Scientist: The starting design is an antibody Fv against a Clonostachys protein containing an (S)-ureidoglycine aminohydrolase cupin domain.

The target sequence is MPIEYKQGGFANQSAELPQVAPNVRAFMKDSLSSRSKVPLTAGYFRLEKDKKQSIVYEFDEVKCFIEGECTISDEVGTKVTVHAGDIVLFNNGTTATFQCESDSSALAFYCVQRSRM

The Fv starts as VH: DVQLQESGPSLVKPSQTLSLTCSVTGDSKTLGSLSWIRKFPGNRLEYMGYVLPFGTAKYNPSLKSRISITRDTSKNQYYLDLNSVTTEDTATYYCANISGEYWGQGTLVTVSA VL: DIVLTQSPATLSVTPGNSVSLSCRASQSVSDFLHWYQQKSHESPRLLIKFATTRLSGIPSRFSGSGSGTDFTLSINSVETEDFGMYFCQQTSTFPYTFGGGTKLEIK

Folding the sequences together gives this model.
């Protein structure tokens, strides 16, 4: 099938997304995955506000932020503040620490190099 | 809705391996990760560990050389293996999603000669 | 490991009265402190996540407060279905740990 389509990407942001790990207030769900041997998987990610939270990335992943503002740091001291429209690459093996400064959650689209979960 | 159910033996002899299965049904395709928790006689709960979607697992150091938690994505099943059990491993064993919102019903495993 | 100390160990209450259950962490767990209820022969039931967020379907008489090291679960106007064990759990630092529990029983 040349094109695969998923209607309603993040339209229902009140929907319950699975938690990423017990020590983070971060939530995500895969939406589409390519069929290649090393697939691309796309989905949406929500980060709840105002706490430092660390996520270990096991695969190369790109996020494009849609809403909210977060400070992101890595284990070697890199630190950036991202806004809507900004893109971040998480290389495999990165431990990223997130801290969102607004009263609202941050929302991102992601594409990651792994099969659908 | 997600349903979790533990299965396996209710009686295991000392020095043997305790093997349990957690079966996941319902709207479960996005569960991915899963935890094992046990409750000892006397109401003490212990977080045993969890497995991430692609097989990376994290184990309580108190169990590290004896425990294995694995996933079979094709069967929507997760497994707990606890080696070299003693009577101190007698407990009710639960599987739960990592947020703790869904728990299996629990299975009592008695370790006795 | 982070030790969670729950007090009191047993709390006797007449239905209709209000109670508070304490959970104290040996070091800061930020807001990664969760409250469970467990009745006899049942699985634990998550009541409050992240110190203060009540799960859908949990009666509004349950509320959580605190951050860091000192946390409280409050039950306004205890009902007979509320009797059982209550556990706090931290998920800030692995291994994640549970408190020893508070038994809530009828006076």
């Amino acid at each position: 099938m040349p094109i695969e389509y998923k209607q309603g990407g993040f339209a229902n942001q009140s929907a319950e997304l699975p938690q990423v790990a017990p020590n983070v207030r971060a939530f995500m769900k895969d939406s589409l995955s390519s069929r290649s041997k090393v697939p691309l998987t796309a989905g949406y990610f929500r980060l709840e506000k105002d706490k430092k939270q660390s996520i270990v990335y096991e695969f190369d992943e790109v996020k494009c932020f849609i809403e909210g503002e977060c400070t992101i740091s890595d284990e070697v001291g890199t630190k950036v503040t991202v806004h809507a429209g900004d893109i971040v690459l998480f290389n495999n093996g990165t431990t990223a620490t997130f801290q969102c400064e607004s009263d609202s959650s941050a929302l991102a689209f992601y594409c990651v190099q792994r099969s659908r979960m | 809705d997600v349903q979790l159910q533990e299965s396996g033996p209710s009686l295991v002899k000392p020095s043997q391996t305790l093997s349990l299965t957690c079966s996941v049904t319902g709207d479960s395709k996005t569960l991915g990760s899963l935890s094992w928790i046990r409750k000892f006689p006397g109401n003490r709960l212990e977080y045993m560990g969890y497995v991430l979607p692609f097989g990376t697992a994290k184990y309580n150091p108190s169990l590290k050389s004896r425990i294995s938690i694995t996933r079979d994505t094709s069967k929507n099943q997760y497994y707990l293996d606890l080696n070299s059990v003693t009577t101190e491993d007698t407990a009710t064993y639960y599987c739960a999603n990592i947020s703790g919102e869904y728990w299996g019903q629990g299975t009592l495993v008695t370790v006795s000669a | 490991d982070i030790v969670l100390t729950q007090s009191p160990a047993t709390l006797s209450v007449t239905p209709g009265n209000s109670v508070s259950l304490s959970c104290r962490a040996s070091q800061s767990v930020s807001d990664f402190l969760h409250w469970y209820q467990q009745k006899s022969h049942e699985s634990p039931r998550l009541l409050i996540k992240f110190a203060t967020t009540r799960l859908s379907g949990i009666p509004s008489r349950f509320s959580g407060s605190g951050s860091g090291t000192d946390f409280t679960l409050s039950i306004n106007s205890v009902e007979t279905e509320d009797f059982g064990m209550y556990f706090c759990q931290q998920t800030s630092t692995f291994p994640y740990t549970f408190g020893g529990g508070t038994k809530l029983e009828i006076k």

Numbering is sequential along each chain. How does it sit?

Colleague: All structures and outcomes here are computed, not measured. The Fv surrounds target Pro22 with VH Tyr50, VH Ile98, VL Thr91 and VL Tyr96. VL Phe32 lies along target Asn23 to Arg25, and that arginine also meets VL Asp31 and VL Phe50. VH Pro53 and VH Phe54 reach target Met117.

Scientist: Does VH K29G/Y50H/S99Q with VL F32L damage binding?

Colleague: It does; predicted binding suffers badly, and no reliable pose emerges. Smaller side chains replace the rings that covered target Pro22 and Asn23 to Arg25. Lost coverage could explain it, but the changes can't be separated.

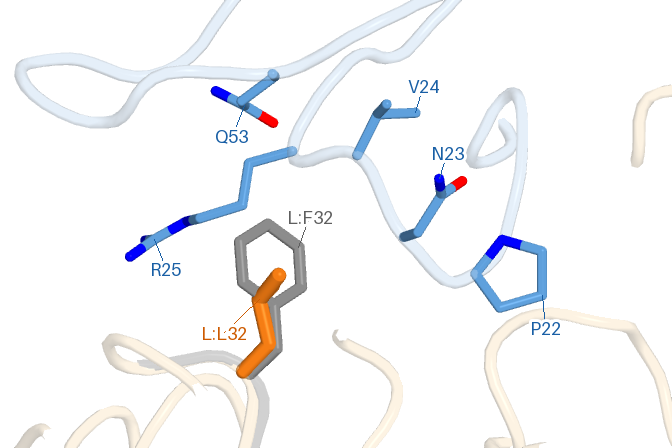
VL F32L is overlaid on the parent's pose near target Asn23 to Arg25, with the old side chain gray, the new one orange and the target blue. Here and below, any dashes link polar atoms that lie close in one sampled model; the text follows the consensus of the predictions, so the two can differ.

Scientist: Does VH I98L/E101Q with VL F32A/T91S strengthen or weaken the complex?

Colleague: It weakens it greatly in the prediction, and the pose shifts. VH Leu98 keeps target Pro22 but loses Ala21, VL Ala32 has no lasting contact, and VL Ser91 loses the hydrogen bond to Pro22's backbone. New contacts between CDR-H2 and target Val56 and Glu58 apparently don't compensate.

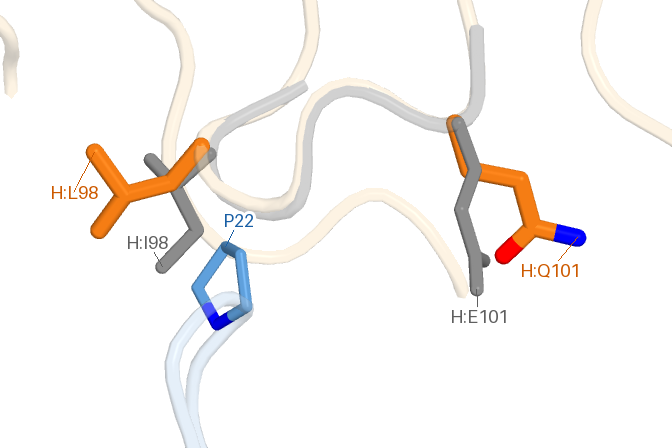
VH I98L/E101Q is shown with target Pro22, the old binder overlaid on the new pose.

Scientist: Is VH T56G/I98F with VL T91S/S92H a stronger binder?

Colleague: No, it's predicted to be far weaker, with no dependable placement. Glycine removes the VH Thr56 hydroxyl that bonded to target Glu58, and phenylalanine may crowd target Ala21 and Pro22, where VH Ile98 fitted.

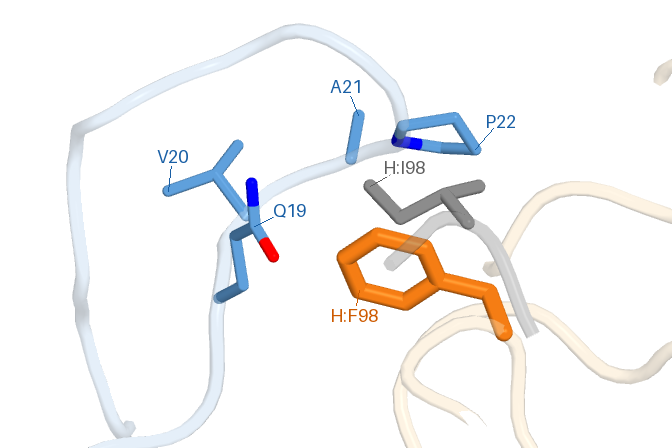
VH I98F is shown beside target Gln19 to Pro22.

Scientist: Assess whether VH K29E damages binding.

Colleague: It doesn't; predicted binding improves. The old CDR-H1 lysine had no stable partner, whereas glutamate forms a salt bridge with target Arg116. VH Asp27 and VH Thr30 also engage the target's own Lys29, and VL Phe50 gains target Phe27. A negative charge seems to suit this basic patch, and this design becomes the parent.

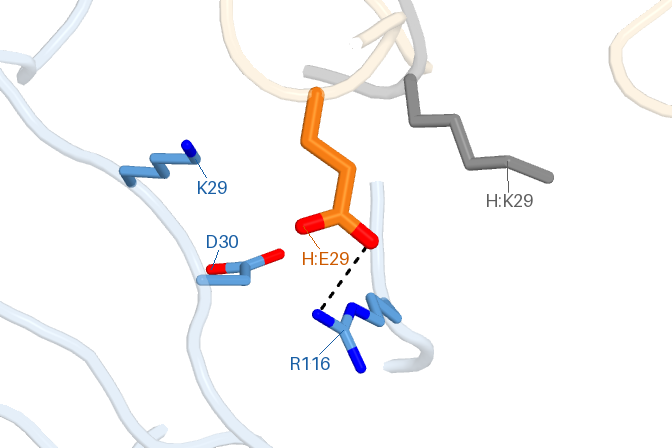
VH K29E is shown with target Lys29, Asp30 and Arg116.

Scientist: Does VL F32Y strengthen or weaken the complex?

Colleague: Neither, by the prediction. Tyrosine keeps the ring's contacts and adds hydrogen bonds to target Asp50 and the backbone of Asn23 and Arg25, while VL Phe50 loses target Phe27. Burying a hydroxyl costs its bonds to water, which may offset the gain. The parent stays.

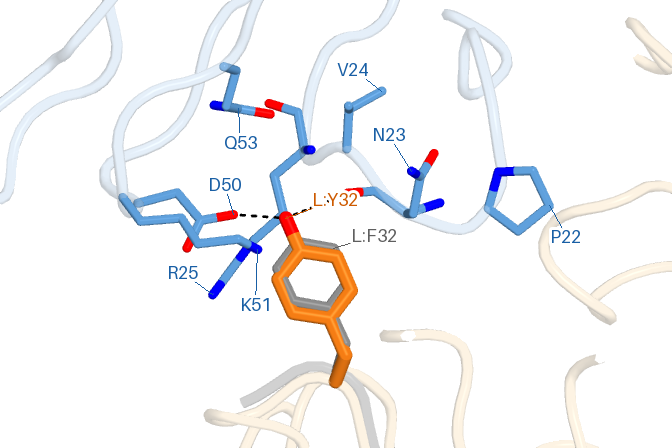
VL F32Y is shown with target Asn23 to Arg25 and Asp50.

Scientist: Is the VL Y96S variant a stronger binder?

Colleague: No, it's expected to bind about as well. Serine gives up the tyrosine's contact with target Pro22, and VH Asp27 comes near the like-charged target Glu16. This CDR-L3 ring looks dispensable here, though the parent keeps it.

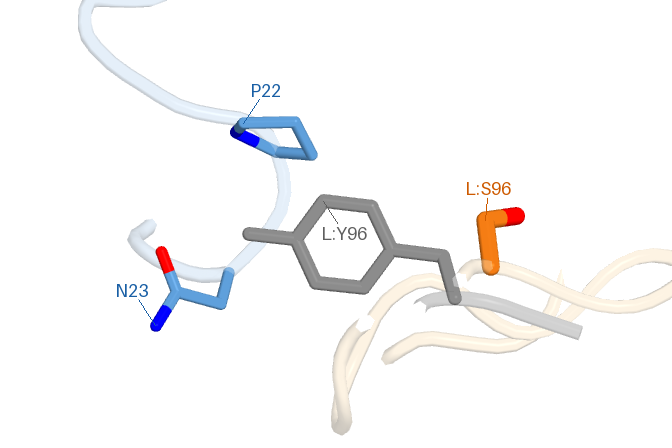
VL Y96S is shown with target Pro22 and Asn23.

Scientist: Does VH P53M/F54N/S99A with VL F32Y harm binding?

Colleague: It doesn't; modelled binding improves, making this the parent. VL Tyr32 makes the same hydrogen bonds as before, but it was neutral alone. VH Met53 and VH Asn54 only graze target Met117, VH Ala99 only brushes target Gln19, and VH Asp27 and VH Thr30 lose their bonds to target Lys29. The contacts don't explain the gain.

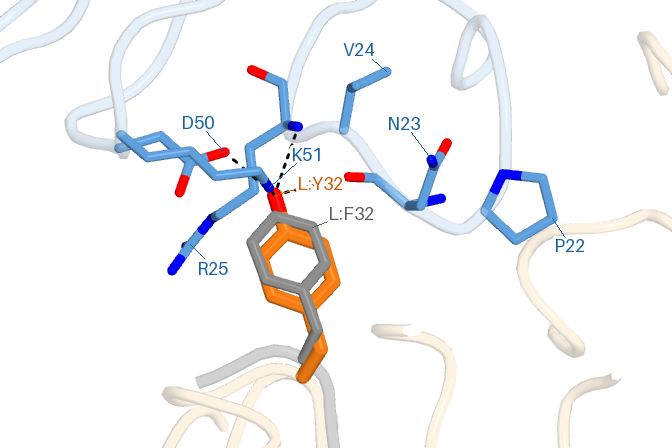
VL F32Y is shown against target Asn23 to Arg25 and Asp50.

Scientist: Does VL Y32A strengthen or weaken the complex?

Colleague: It weakens it sharply, and the predicted pose becomes unreliable. Alanine removes both the ring lying along target Asn23 to Arg25 and the hydroxyl. Since phenylalanine served about as well as tyrosine earlier, the ring is probably what counts.

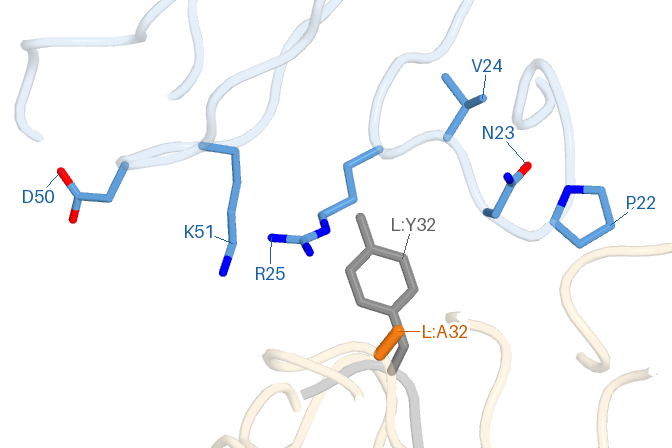
VL Y32A is shown with target Asn23 to Arg25 and Asp50.

Scientist: Is VH Y50W with VL D31I/F50Y/Y96R a stronger binder?

Colleague: No, it's predicted to be much weaker, with no trustworthy pose. Isoleucine can't keep VL Asp31's salt bridge to target Arg25, and a larger tryptophan and a charged arginine replace the tyrosines against target Pro22. Any of these might be responsible.

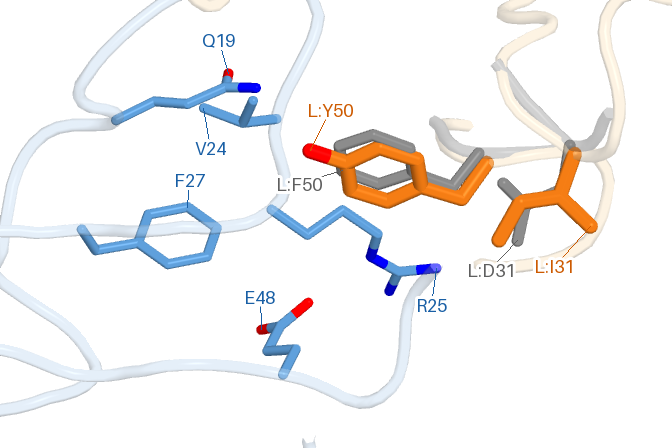
VL D31I/F50Y is overlaid on the parent's pose near target Arg25 and Phe27.

Scientist: Assess whether VH T30V/S33A/Y50M/I98F damages binding.

Colleague: It does; computed binding falls steeply and the placement is uncertain. VH Thr30 and VH Ser33 made only light contact, so I suspect the other changes, which trade a ring for a flexible chain and a branched chain for a ring beside target Pro22.

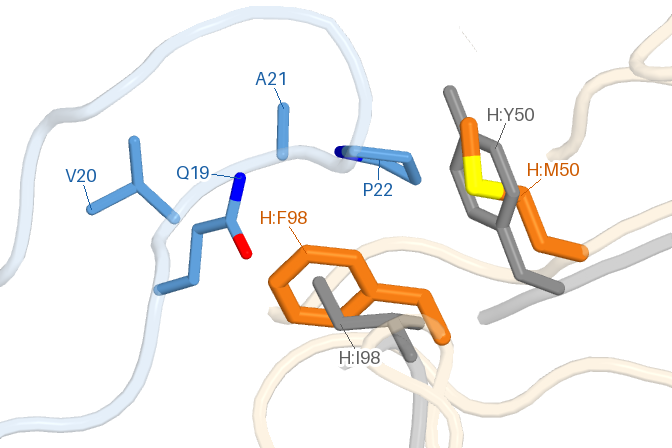
VH Y50M/I98F is shown with target Gln19 to Pro22.

Scientist: Does VH E29L/N54K with VL Y32R/Y96V strengthen or weaken the complex?

Colleague: It's predicted to weaken it. VH Leu29 touches target Lys29 but loses the glutamate's salt bridges to target Lys6, Lys29 and Arg116. VL Arg32 pairs with target Asp50 and keeps the Asn23 backbone bond, yet covers less of the loop. VH Lys54 and VL Val96 make only glancing contact. The new salt bridge apparently can't repay these losses.

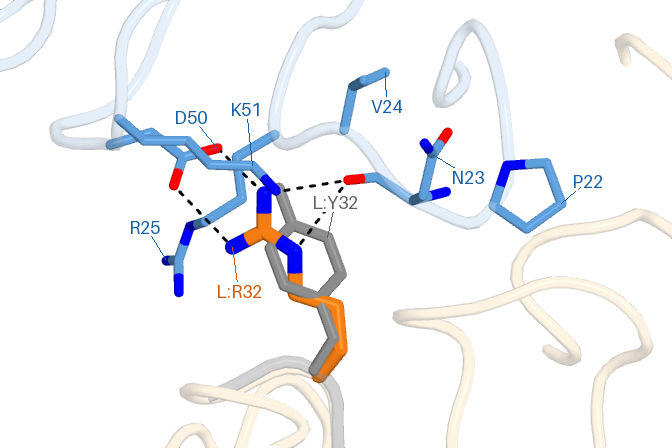
VL Y32R is shown with target Asn23, Arg25 and Asp50.

Scientist: Is VH S33R/Y50Q with VL T91G/Y96T a stronger binder?

Colleague: No, predicted binding is far poorer, without a credible pose. VH Tyr50, VL Thr91 and VL Tyr96 all give way to smaller residues, probably opening the pocket around target Pro22, while arginine adds bulk and charge near target Val20.

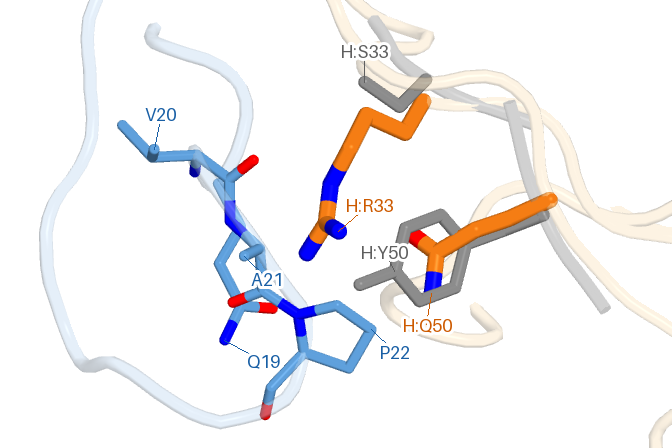
VH S33R/Y50Q is overlaid on the parent's pose near target Val20 and Pro22.

Scientist: Does VH E29R/I98Y with VL Y32A/T91S damage binding?

Colleague: It does; predicted binding drops heavily and the pose is unresolved. VL Y32A did that alone, so this says little about the rest, although VH Arg29 would bring positive charge to the target's basic patch.

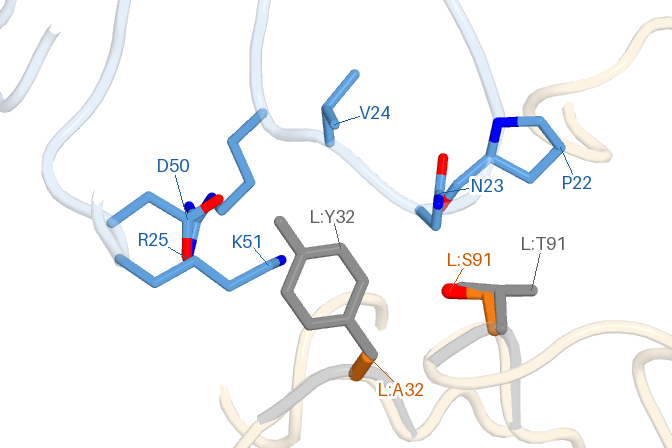
VL Y32A/T91S is overlaid on the parent's pose near target Pro22 to Arg25.

Scientist: Does VH Y50F/L52F/I98M with VL S92Y strengthen or weaken the complex?

Colleague: It weakens it severely in the model, leaving the placement in doubt. The changes beside target Pro22 look mild, but rings also replace VH Leu52 and VL Ser92, which just skimmed target Val20 and Asn23, respectively. Crowding is a possible cause.

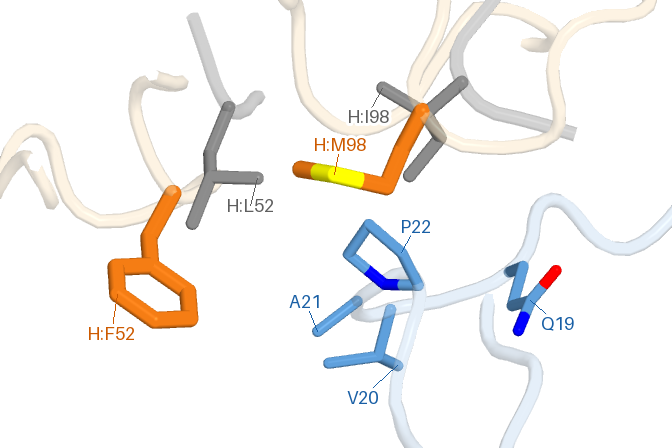
VH L52F/I98M is shown with target Gln19 to Pro22.

Scientist: Is the VH G32D/I98R variant a stronger binder?

Colleague: No, it's expected to be far weaker, with no convincing pose. Aspartate replaces a glycine near target Pro18, and arginine replaces the isoleucine against target Ala21 and Pro22. This nonpolar stretch probably offers neither charge a partner.

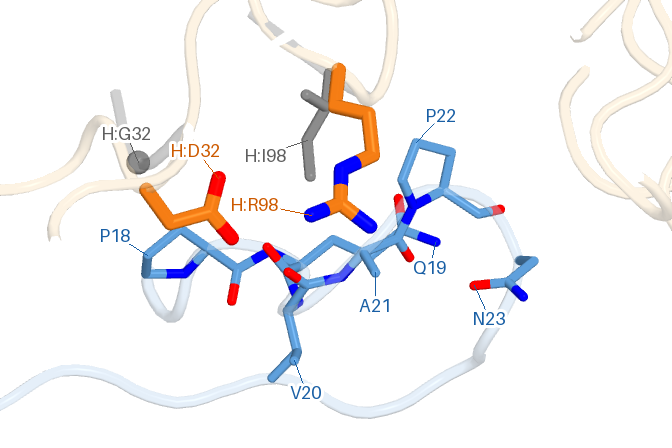
VH G32D/I98R is overlaid on the parent's pose near target Pro18, Ala21 and Pro22.

Scientist: Assess whether VH E101Q damages binding.

Colleague: It doesn't; predicted binding is stable. This CDR-H3 glutamate sat near target Glu16 at the start, but it has no persistent contact in the parent, and neither does glutamine. There seems to be little repulsion to relieve, and the parent stays.

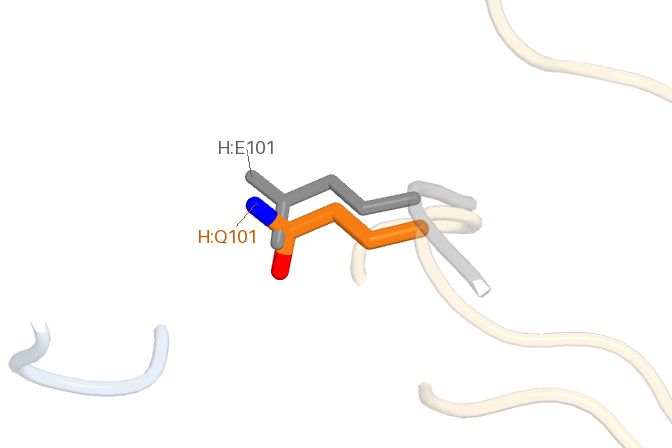
VH E101Q is shown, with no target residue close enough to draw.

Scientist: Does VH L31I/A57I strengthen or weaken the complex?

Colleague: It strengthens it in the prediction, and both changes are kept. VH Ile31 only brushes target Pro18, as leucine did, and VH position 57 still has no regular contact. Elsewhere, VH Glu29 settles against target Lys29, VH Met53 against Pro18 and VH Ile98 against Gln19. The effect may be indirect, through the shape of the loops, and neither change can be credited alone.

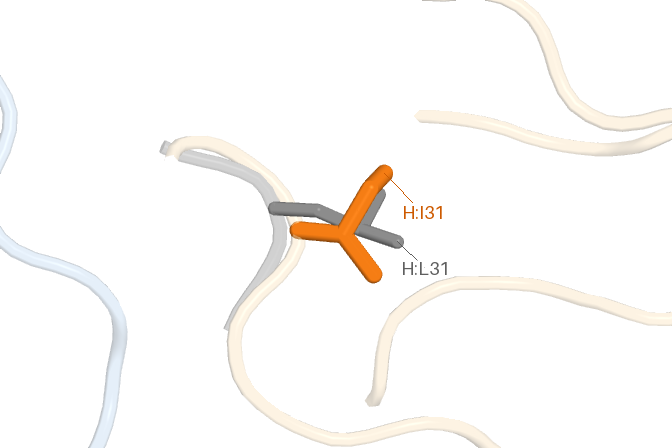
VH L31I is shown, with no target residue close enough to draw.

Scientist: Which design is best overall?

Colleague: That last one, carrying VH K29E/L31I/P53M/F54N/A57I/S99A and VL F32Y. It's predicted to bind far better than the start, with a confidently modelled interface.

Its sequence is VH: DVQLQESGPSLVKPSQTLSLTCSVTGDSETIGSLSWIRKFPGNRLEYMGYVLMNGTIKYNPSLKSRISITRDTSKNQYYLDLNSVTTEDTATYYCANIAGEYWGQGTLVTVSA VL: DIVLTQSPATLSVTPGNSVSLSCRASQSVSDYLHWYQQKSHESPRLLIKFATTRLSGIPSRFSGSGSGTDFTLSINSVETEDFGMYFCQQTSTFPYTFGGGTKLEIK

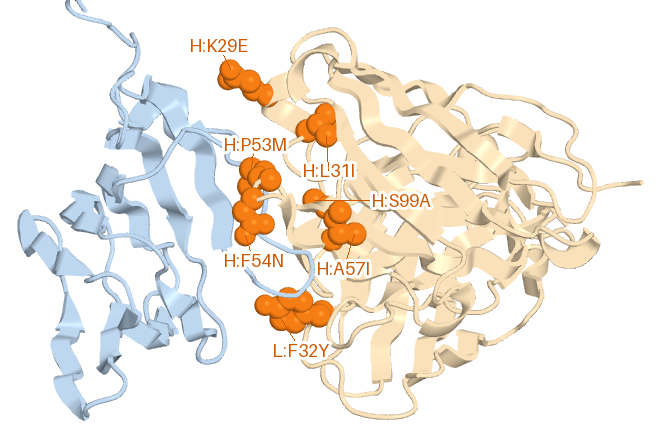
The whole final complex is shown, with the target pale blue, the binder pale orange and side chains that differ from the start as orange spheres.

Scientist: What does this target want from a binder?

Colleague: The predictions favor an aromatic ring at VL position 32 along target Asn23 to Arg25, and an acidic side chain at VH position 29 facing target Lys29 and Arg116. Single changes support both.

They also favor keeping VH Tyr50, nonpolar VH Ile98 and hydrogen-bonding VL Thr91 around target Pro22, with VL Asp31 and VL Phe50 at target Arg25. That evidence is less direct, because those positions only changed alongside others. VL Tyr96 and VH Glu101 appear more forgiving.

The things to avoid, by these predictions, are stripping the ring from VL position 32, putting positive charge at VH position 29, and adding bulk or charge against the target's Pro18 to Pro22 loop.